The target is the ribonuclease P protein component from Muribaculaceae.

Target sequence: MLGLRLYKIEKLRSEIAIGQLFDRSNPAALSVMAYPLRAVWTVNKARSSASCPQFLIAVPKKKLRHAVERVYMRRRIREAYRLNRHLIPRDLPLDIAFVYVASDLQTYATVEKSVVRILSRISQALAASAGQGESANS

Starting nanobody, numbered sequentially along the chain: QVQLVESGGGLVQAGGSLRLSCAASGSTSSLNLMGWYRQAPGKQRDFLAVIFRNGNAVYADSVKGRFTISRDNAKNTAYLQMNSLKVEDTAVYYCAAYSFSPKPKSYWGQGTQVTVSS

Structure prediction before any mutation:
């Protein structure tokens, strides 16, 4: 799984799943703030067959007006994710959206620290998350 | 440093039930999640369910209502109760476990075959 096809299978492309992530009425969509990024994430129960984490990166034009700046920051965020994706379980169907919230360019070191914190917080929530599932009666 | 051993697979008729077990040994106090997956020939591995240490569970939509995951923390064992089995459930079933300290790690069993005949 971590070999030749990781980046293709790791891209979050489903319009339904993306819509559910950004639906403010969806209680399954959880948020993590780590400036210069905010993340929204969930366990996608509908996506059992592509059961690796999937992600997207949004760098809004409102935040960075020039396309070259948006491409630059998107590449930095993608690289930081690629190097640190081991910080979350690789075989759970997690959907993750990274949203750039700064109004200027940020260094790679700052971006990587944010990605690491977001992924660590996701794993902490999974390690502790009694509230995400249904109680199993014996 | 954690080993997982599945048991309970076999041949079962459609409509029947089967209970899988996954015994964990080694440094099991760090196992936060245990889960079940399956892989049919020629298909990608499917997520089925995961259970947290406190007993709460998350199910794939495709098996919710038919499958129940449970765990016995004293025995370090997870179970998958499979009811109303269909031919489509034929697969190798894998147990997985996850620890997050000191860093995230996943562990996998060898798999157990489940064959559902019509």

All structures and binding effects described here are predicted by computation, and none has been measured.

What happens when the nanobody's CDR2 takes N to Q at position 54 and N to S at position 56? The pair is expected to reduce affinity sharply. In the template, the best design so far, N54 only grazes target A130, and N56 grazes target G133 and E134. The new design cannot be placed reliably on the target, a loss these light contacts do not explain.

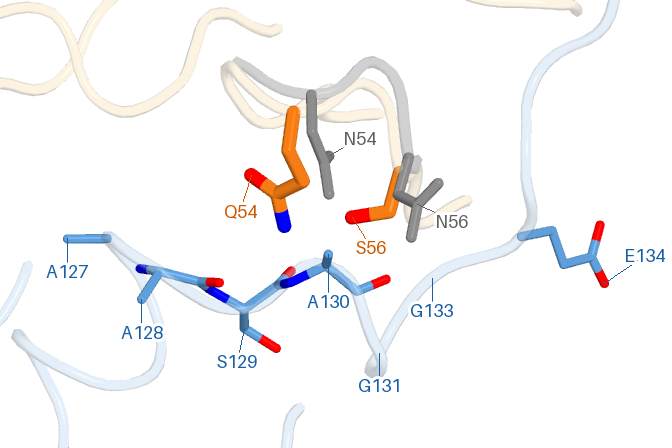
Q54 and S56 are overlaid near target A130, G133 and E134, with old side chains gray, new ones orange and target residues blue. In every panel, a dashed line is a polar contact in that particular model; some don't hold up in repeat predictions, and the text doesn't count them.

How does CDR2 respond to F to P at position 52 with G to L at position 55? This design is predicted to be strongly deleterious. Binder F52 rests on target S129, G55 has no lasting contact, and after the replacements no dependable pose emerges. Adding proline and removing glycine both restrict the backbone, so either might distort the loop.

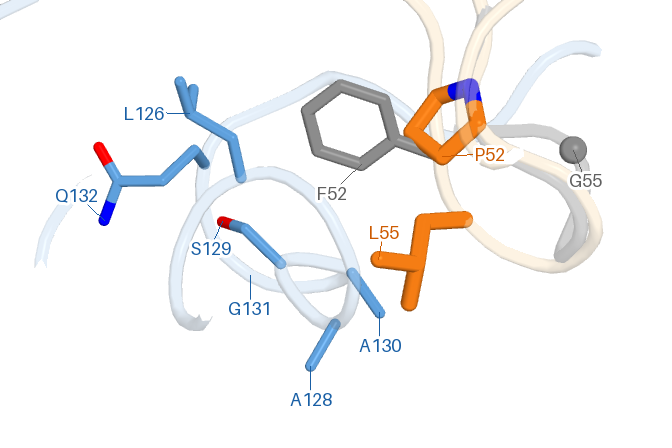
P52 and L55 are overlaid near target L126, S129 and A130.

What about F to T at position 52 with F to L at position 100? A large reduction in affinity is expected. Besides F52, the binder gives up the CDR3 ring that lies against target P89 and the helical residues S123, L126 and A127. Leucine is hydrophobic but may cover that surface less well, although this design, whose placement is uncertain, cannot separate the two replacements.

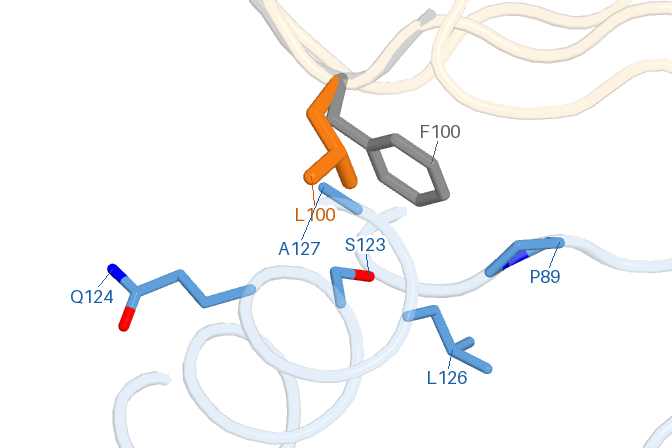
The F to L replacement at position 100 is overlaid beside target P89, S123, L126 and A127.

What follows from L to I at position 33, in CDR1, and F to Y at position 100? The prediction is strongly deleterious, with no trustworthy binding arrangement. Binder L33 originally just brushes target L92, L126 and A127. Tyrosine keeps the ring at 100 but brings a hydroxyl to a mostly nonpolar patch, while isoleucine branches closer to the backbone. Either could be responsible.

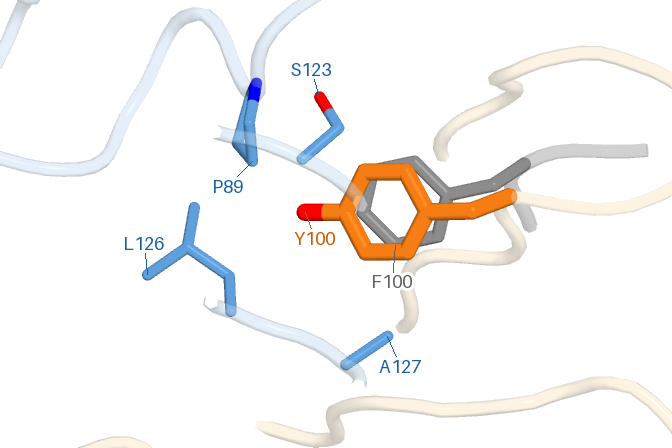
The F to Y replacement at position 100 is shown with target P89, S123, L126 and A127.

How does CDR3 fare with Y to F at position 98 and P to A at position 104? These replacements are expected to reduce affinity. Binder F98 keeps tyrosine's contact with target P89 and adds D91 and L92. A104 trades proline's contact with target L87 for I88, P89 and a backbone hydrogen bond to H86. Binder V58 and K103 also gain contacts, while F47 loses target L92. The contacts alone do not account for the decline.

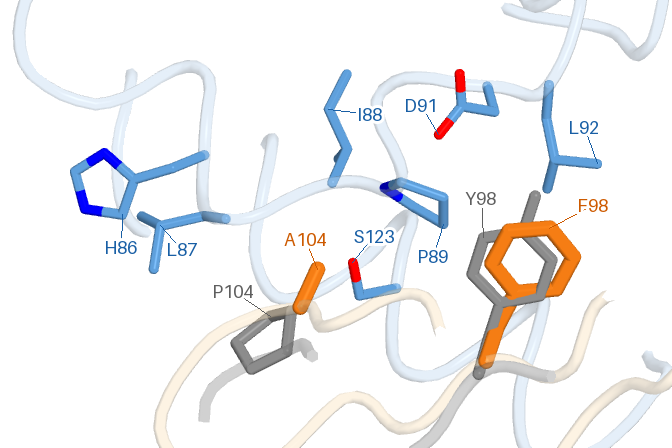
F98 and A104 appear with target H86, L87, I88, P89, D91 and L92.

What is the effect of G to A at position 55 with Y to S at position 98? It is predicted to be highly deleterious, leaving the pose unresolved. Serine is probably too short to replace the binder tyrosine's packing against target P89. G55 has no steady contact to lose, but alanine there could alter the shape of CDR2.

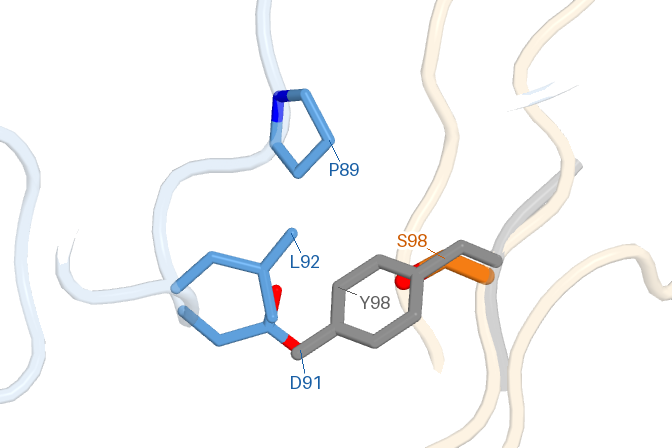
The Y to S replacement at position 98 is shown near target P89, D91 and L92.

And Y to K at position 98 alone? Affinity is expected to fall steeply. The binder adopts a different pose, in which K98 leaves target P89, touches A130 and hydrogen bonds to the backbone of S129 and Q132. A flexible, charged chain seems a poor substitute for a ring lying against proline.

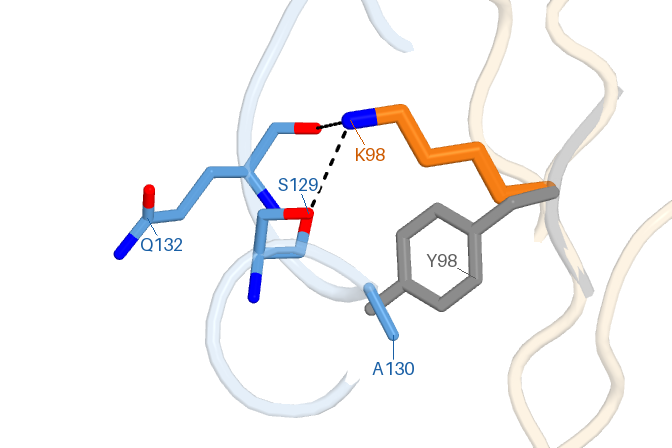
The Y to K replacement at position 98 is shown with target S129, A130 and Q132, the old binder overlaid on the new pose.

What comes of L to W at position 33 and Y to W at position 59? The combination is predicted to be deleterious. Binder W33 presses on target P89 and L92 where leucine made only glancing contacts, and position 59 in CDR2 still just skims target K45. The pose shifts, separating binder F100 from target P89, F52 from S129, and K64 from the like-charged K45. The bulk of W33 may be displacing useful packing.

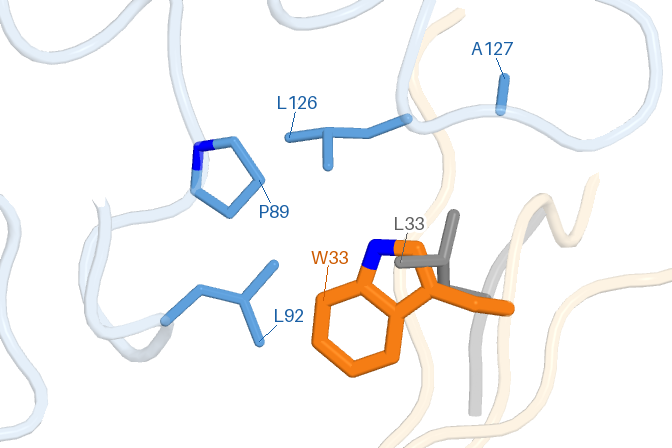
The L to W replacement at position 33 is shown among target P89, L92, L126 and A127.

What does P to V at position 104 do by itself? It is expected to enhance affinity. The binder's proline touches target L87, whereas valine settles against I88 and P89, where the helix gives way to a loop. Its nonpolar side chain suits those neighbors, and removing proline may also let CDR3 fit better. This design becomes the template.

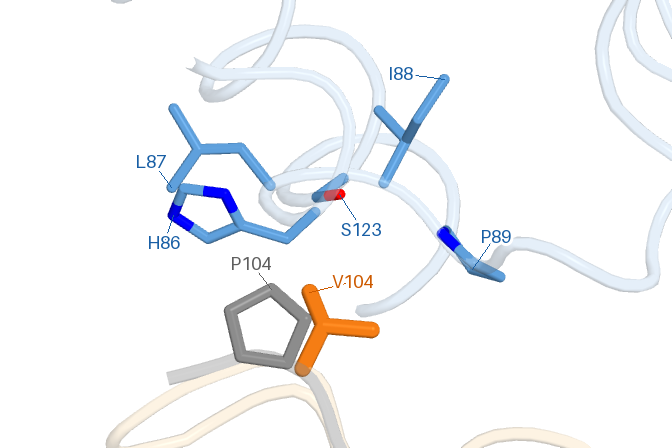
The P to V replacement at position 104 is shown beside target L87, I88 and P89.

How does N to P at position 32 compare? This CDR1 replacement is predicted to be neutral. In the current template, binder N32 touches target A127 and hydrogen bonds to its backbone. Proline keeps the packing without the bond, suggesting that the bond adds little. The template retains N32.

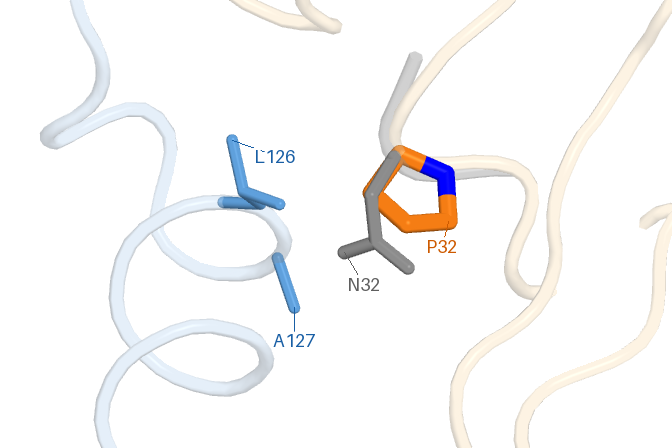
The N to P replacement at position 32 is shown next to target L126 and A127.

What happens with F to I at position 52 and F to E at position 100? Affinity is expected to drop greatly, and no convincing complex forms. Binder F52 now lies on target L126 and S129, while F100 still covers P89, S123, L126 and A127. Putting a charge against that largely nonpolar surface is plausibly costly, though isoleucine's share is unknown.

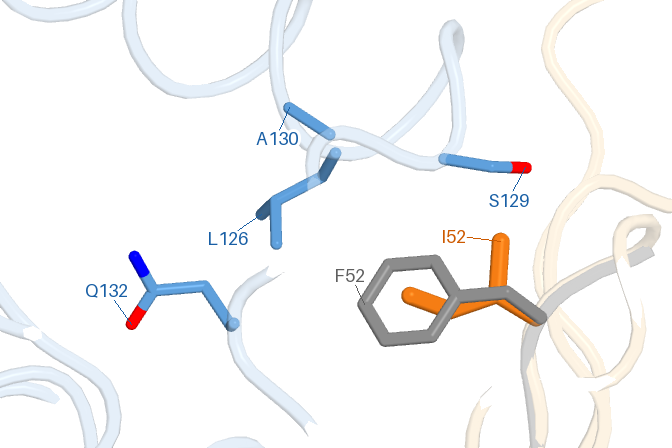
The F to I replacement at position 52 is overlaid near target L126, S129, A130 and Q132.

What of V to I at position 58 with S to T at position 101? Together they are predicted to be beneficial. In CDR2, binder I58 keeps valine's contacts with target K45 and Q132, and its extra carbon reaches V43 on a target strand. Position 101 in CDR3 has no stable contact before or after. The added hydrophobic packing is a plausible explanation, but neither replacement is tested alone. Both enter the template.

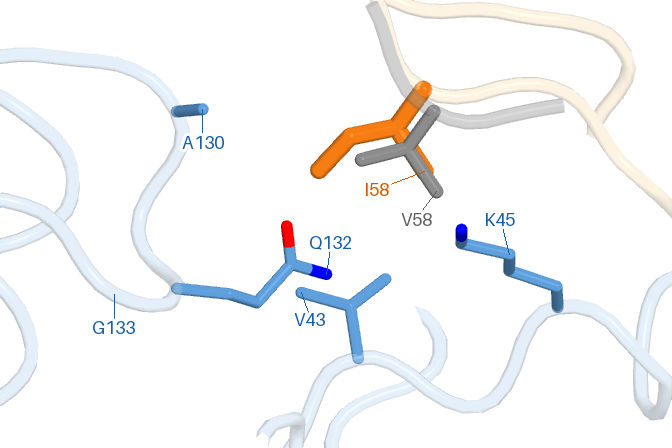
The V to I replacement at position 58 is shown with target V43, K45 and Q132.

How do F to N at position 52 and N to L at position 54 perform? The pair is expected to enhance affinity. Where phenylalanine leaned on target L126 and S129, binder N52 hydrogen bonds to the L126 backbone and touches A127. L54 packs against target A128, whereas asparagine hardly reached S129. Binder L33 and V50 gain packing on target L126 and L92 respectively, though Y98 loses L92. A smaller residue beside a nonpolar one may fit this helix end more closely. Both replacements are carried forward.

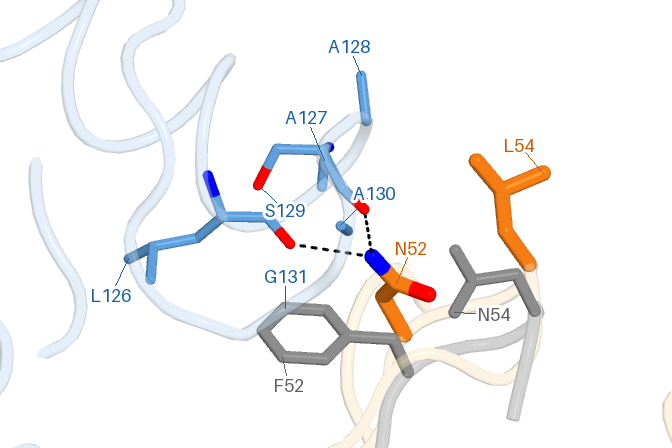
N52 and L54 are shown with target L126, A127, A128 and S129.

What changes with V to N at position 104? Little, as the replacement is predicted to be neutral. Binder V104 contacts target L87, I88 and P89 in this template. Asparagine keeps only L87 but hydrogen bonds to its backbone, while binder F100 loses target L126. The new bond may offset the lost packing. Valine stays.

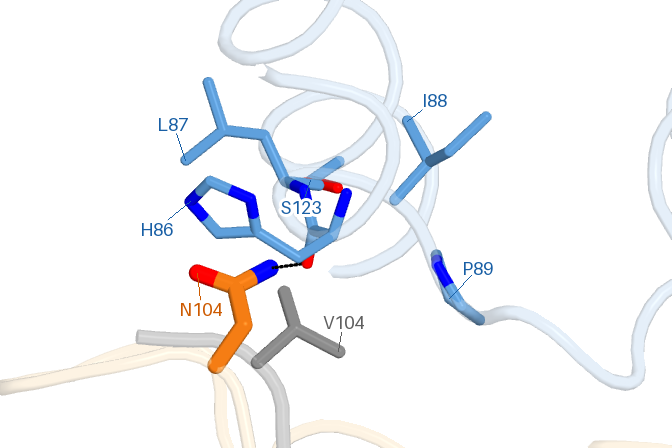
The V to N replacement at position 104 is shown beside target L87, I88 and P89.

What results from Y to Q at position 98 and S to I at position 106? The design is predicted to be severely deleterious, and its position on the target is uncertain. Binder Y98 again gives up its ring against target P89, while S106 in CDR3 has no consistent contact. This fits a need for an aromatic residue at 98, although isoleucine may contribute to the loss.

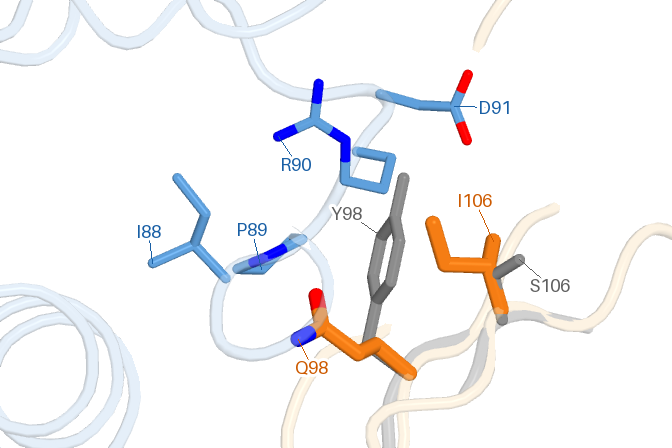
Q98 and I106 are overlaid near target I88, P89, R90 and D91.

And N to T at position 52? Affinity is expected to stay about the same. Binder T52 loses the hydrogen bond to target L126 but touches A127, S129 and A130. Binder N56 gains a hydrogen bond to the target's A128 backbone and contact with S129, and I58 reaches A130, apparently compensating. Since threonine is tolerated here, its earlier poor showing may owe more to leucine at 100, though the template has since changed. N52 is kept.

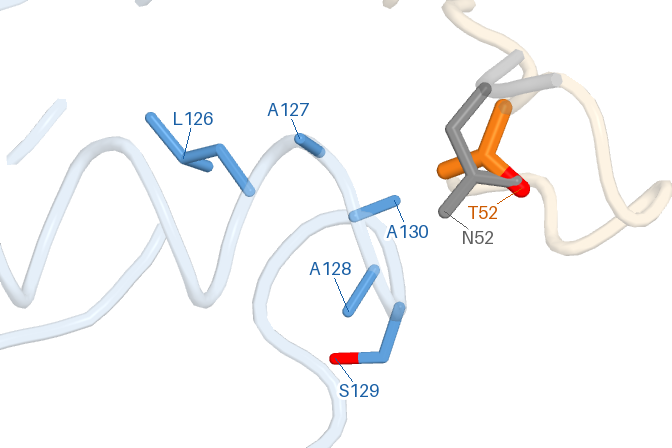
The N to T replacement at position 52 is shown with target L126, A127, S129 and A130.

Which design comes out best overall? It combines N52, L54, I58, T101 and V104, has a confidently modelled interface, and is expected to enhance affinity greatly over the starting nanobody.

Final sequence: QVQLVESGGGLVQAGGSLRLSCAASGSTSSLNLMGWYRQAPGKQRDFLAVINRLGNAIYADSVKGRFTISRDNAKNTAYLQMNSLKVEDTAVYYCAAYSFTPKVKSYWGQGTQVTVSS

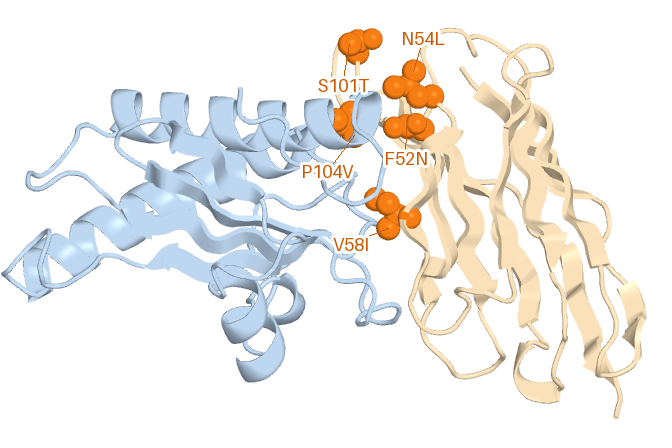
The final complex shows the target in pale blue, the binder in pale orange and the side chains that differ from the start as orange spheres.

What does this target want from a binder? The predictions favor aromatic Y98 and F100 against target P89, with F100 also covering the helix at S123, L126 and A127. Nearby, position 104 does well with either valine's packing or asparagine's hydrogen bond. In CDR2 they favor a small polar residue at 52, alongside leucine at 54 on target A128 and isoleucine at 58 on V43 and K45, each introduced as part of a pair.

The framework supplies further modelled contacts that no replacement tests. Binder Y37 and W108 meet target D91, Q44 and D46 hydrogen bond to A50 and S49, F47 pairs with the S48 backbone and rests on L92 and P93, and D61 pairs with the K45 backbone.

Above all, the predictions argue against losing the ring at binder position 98. On evidence from paired replacements only, they also discourage changing F100, enlarging L33 or replacing G55.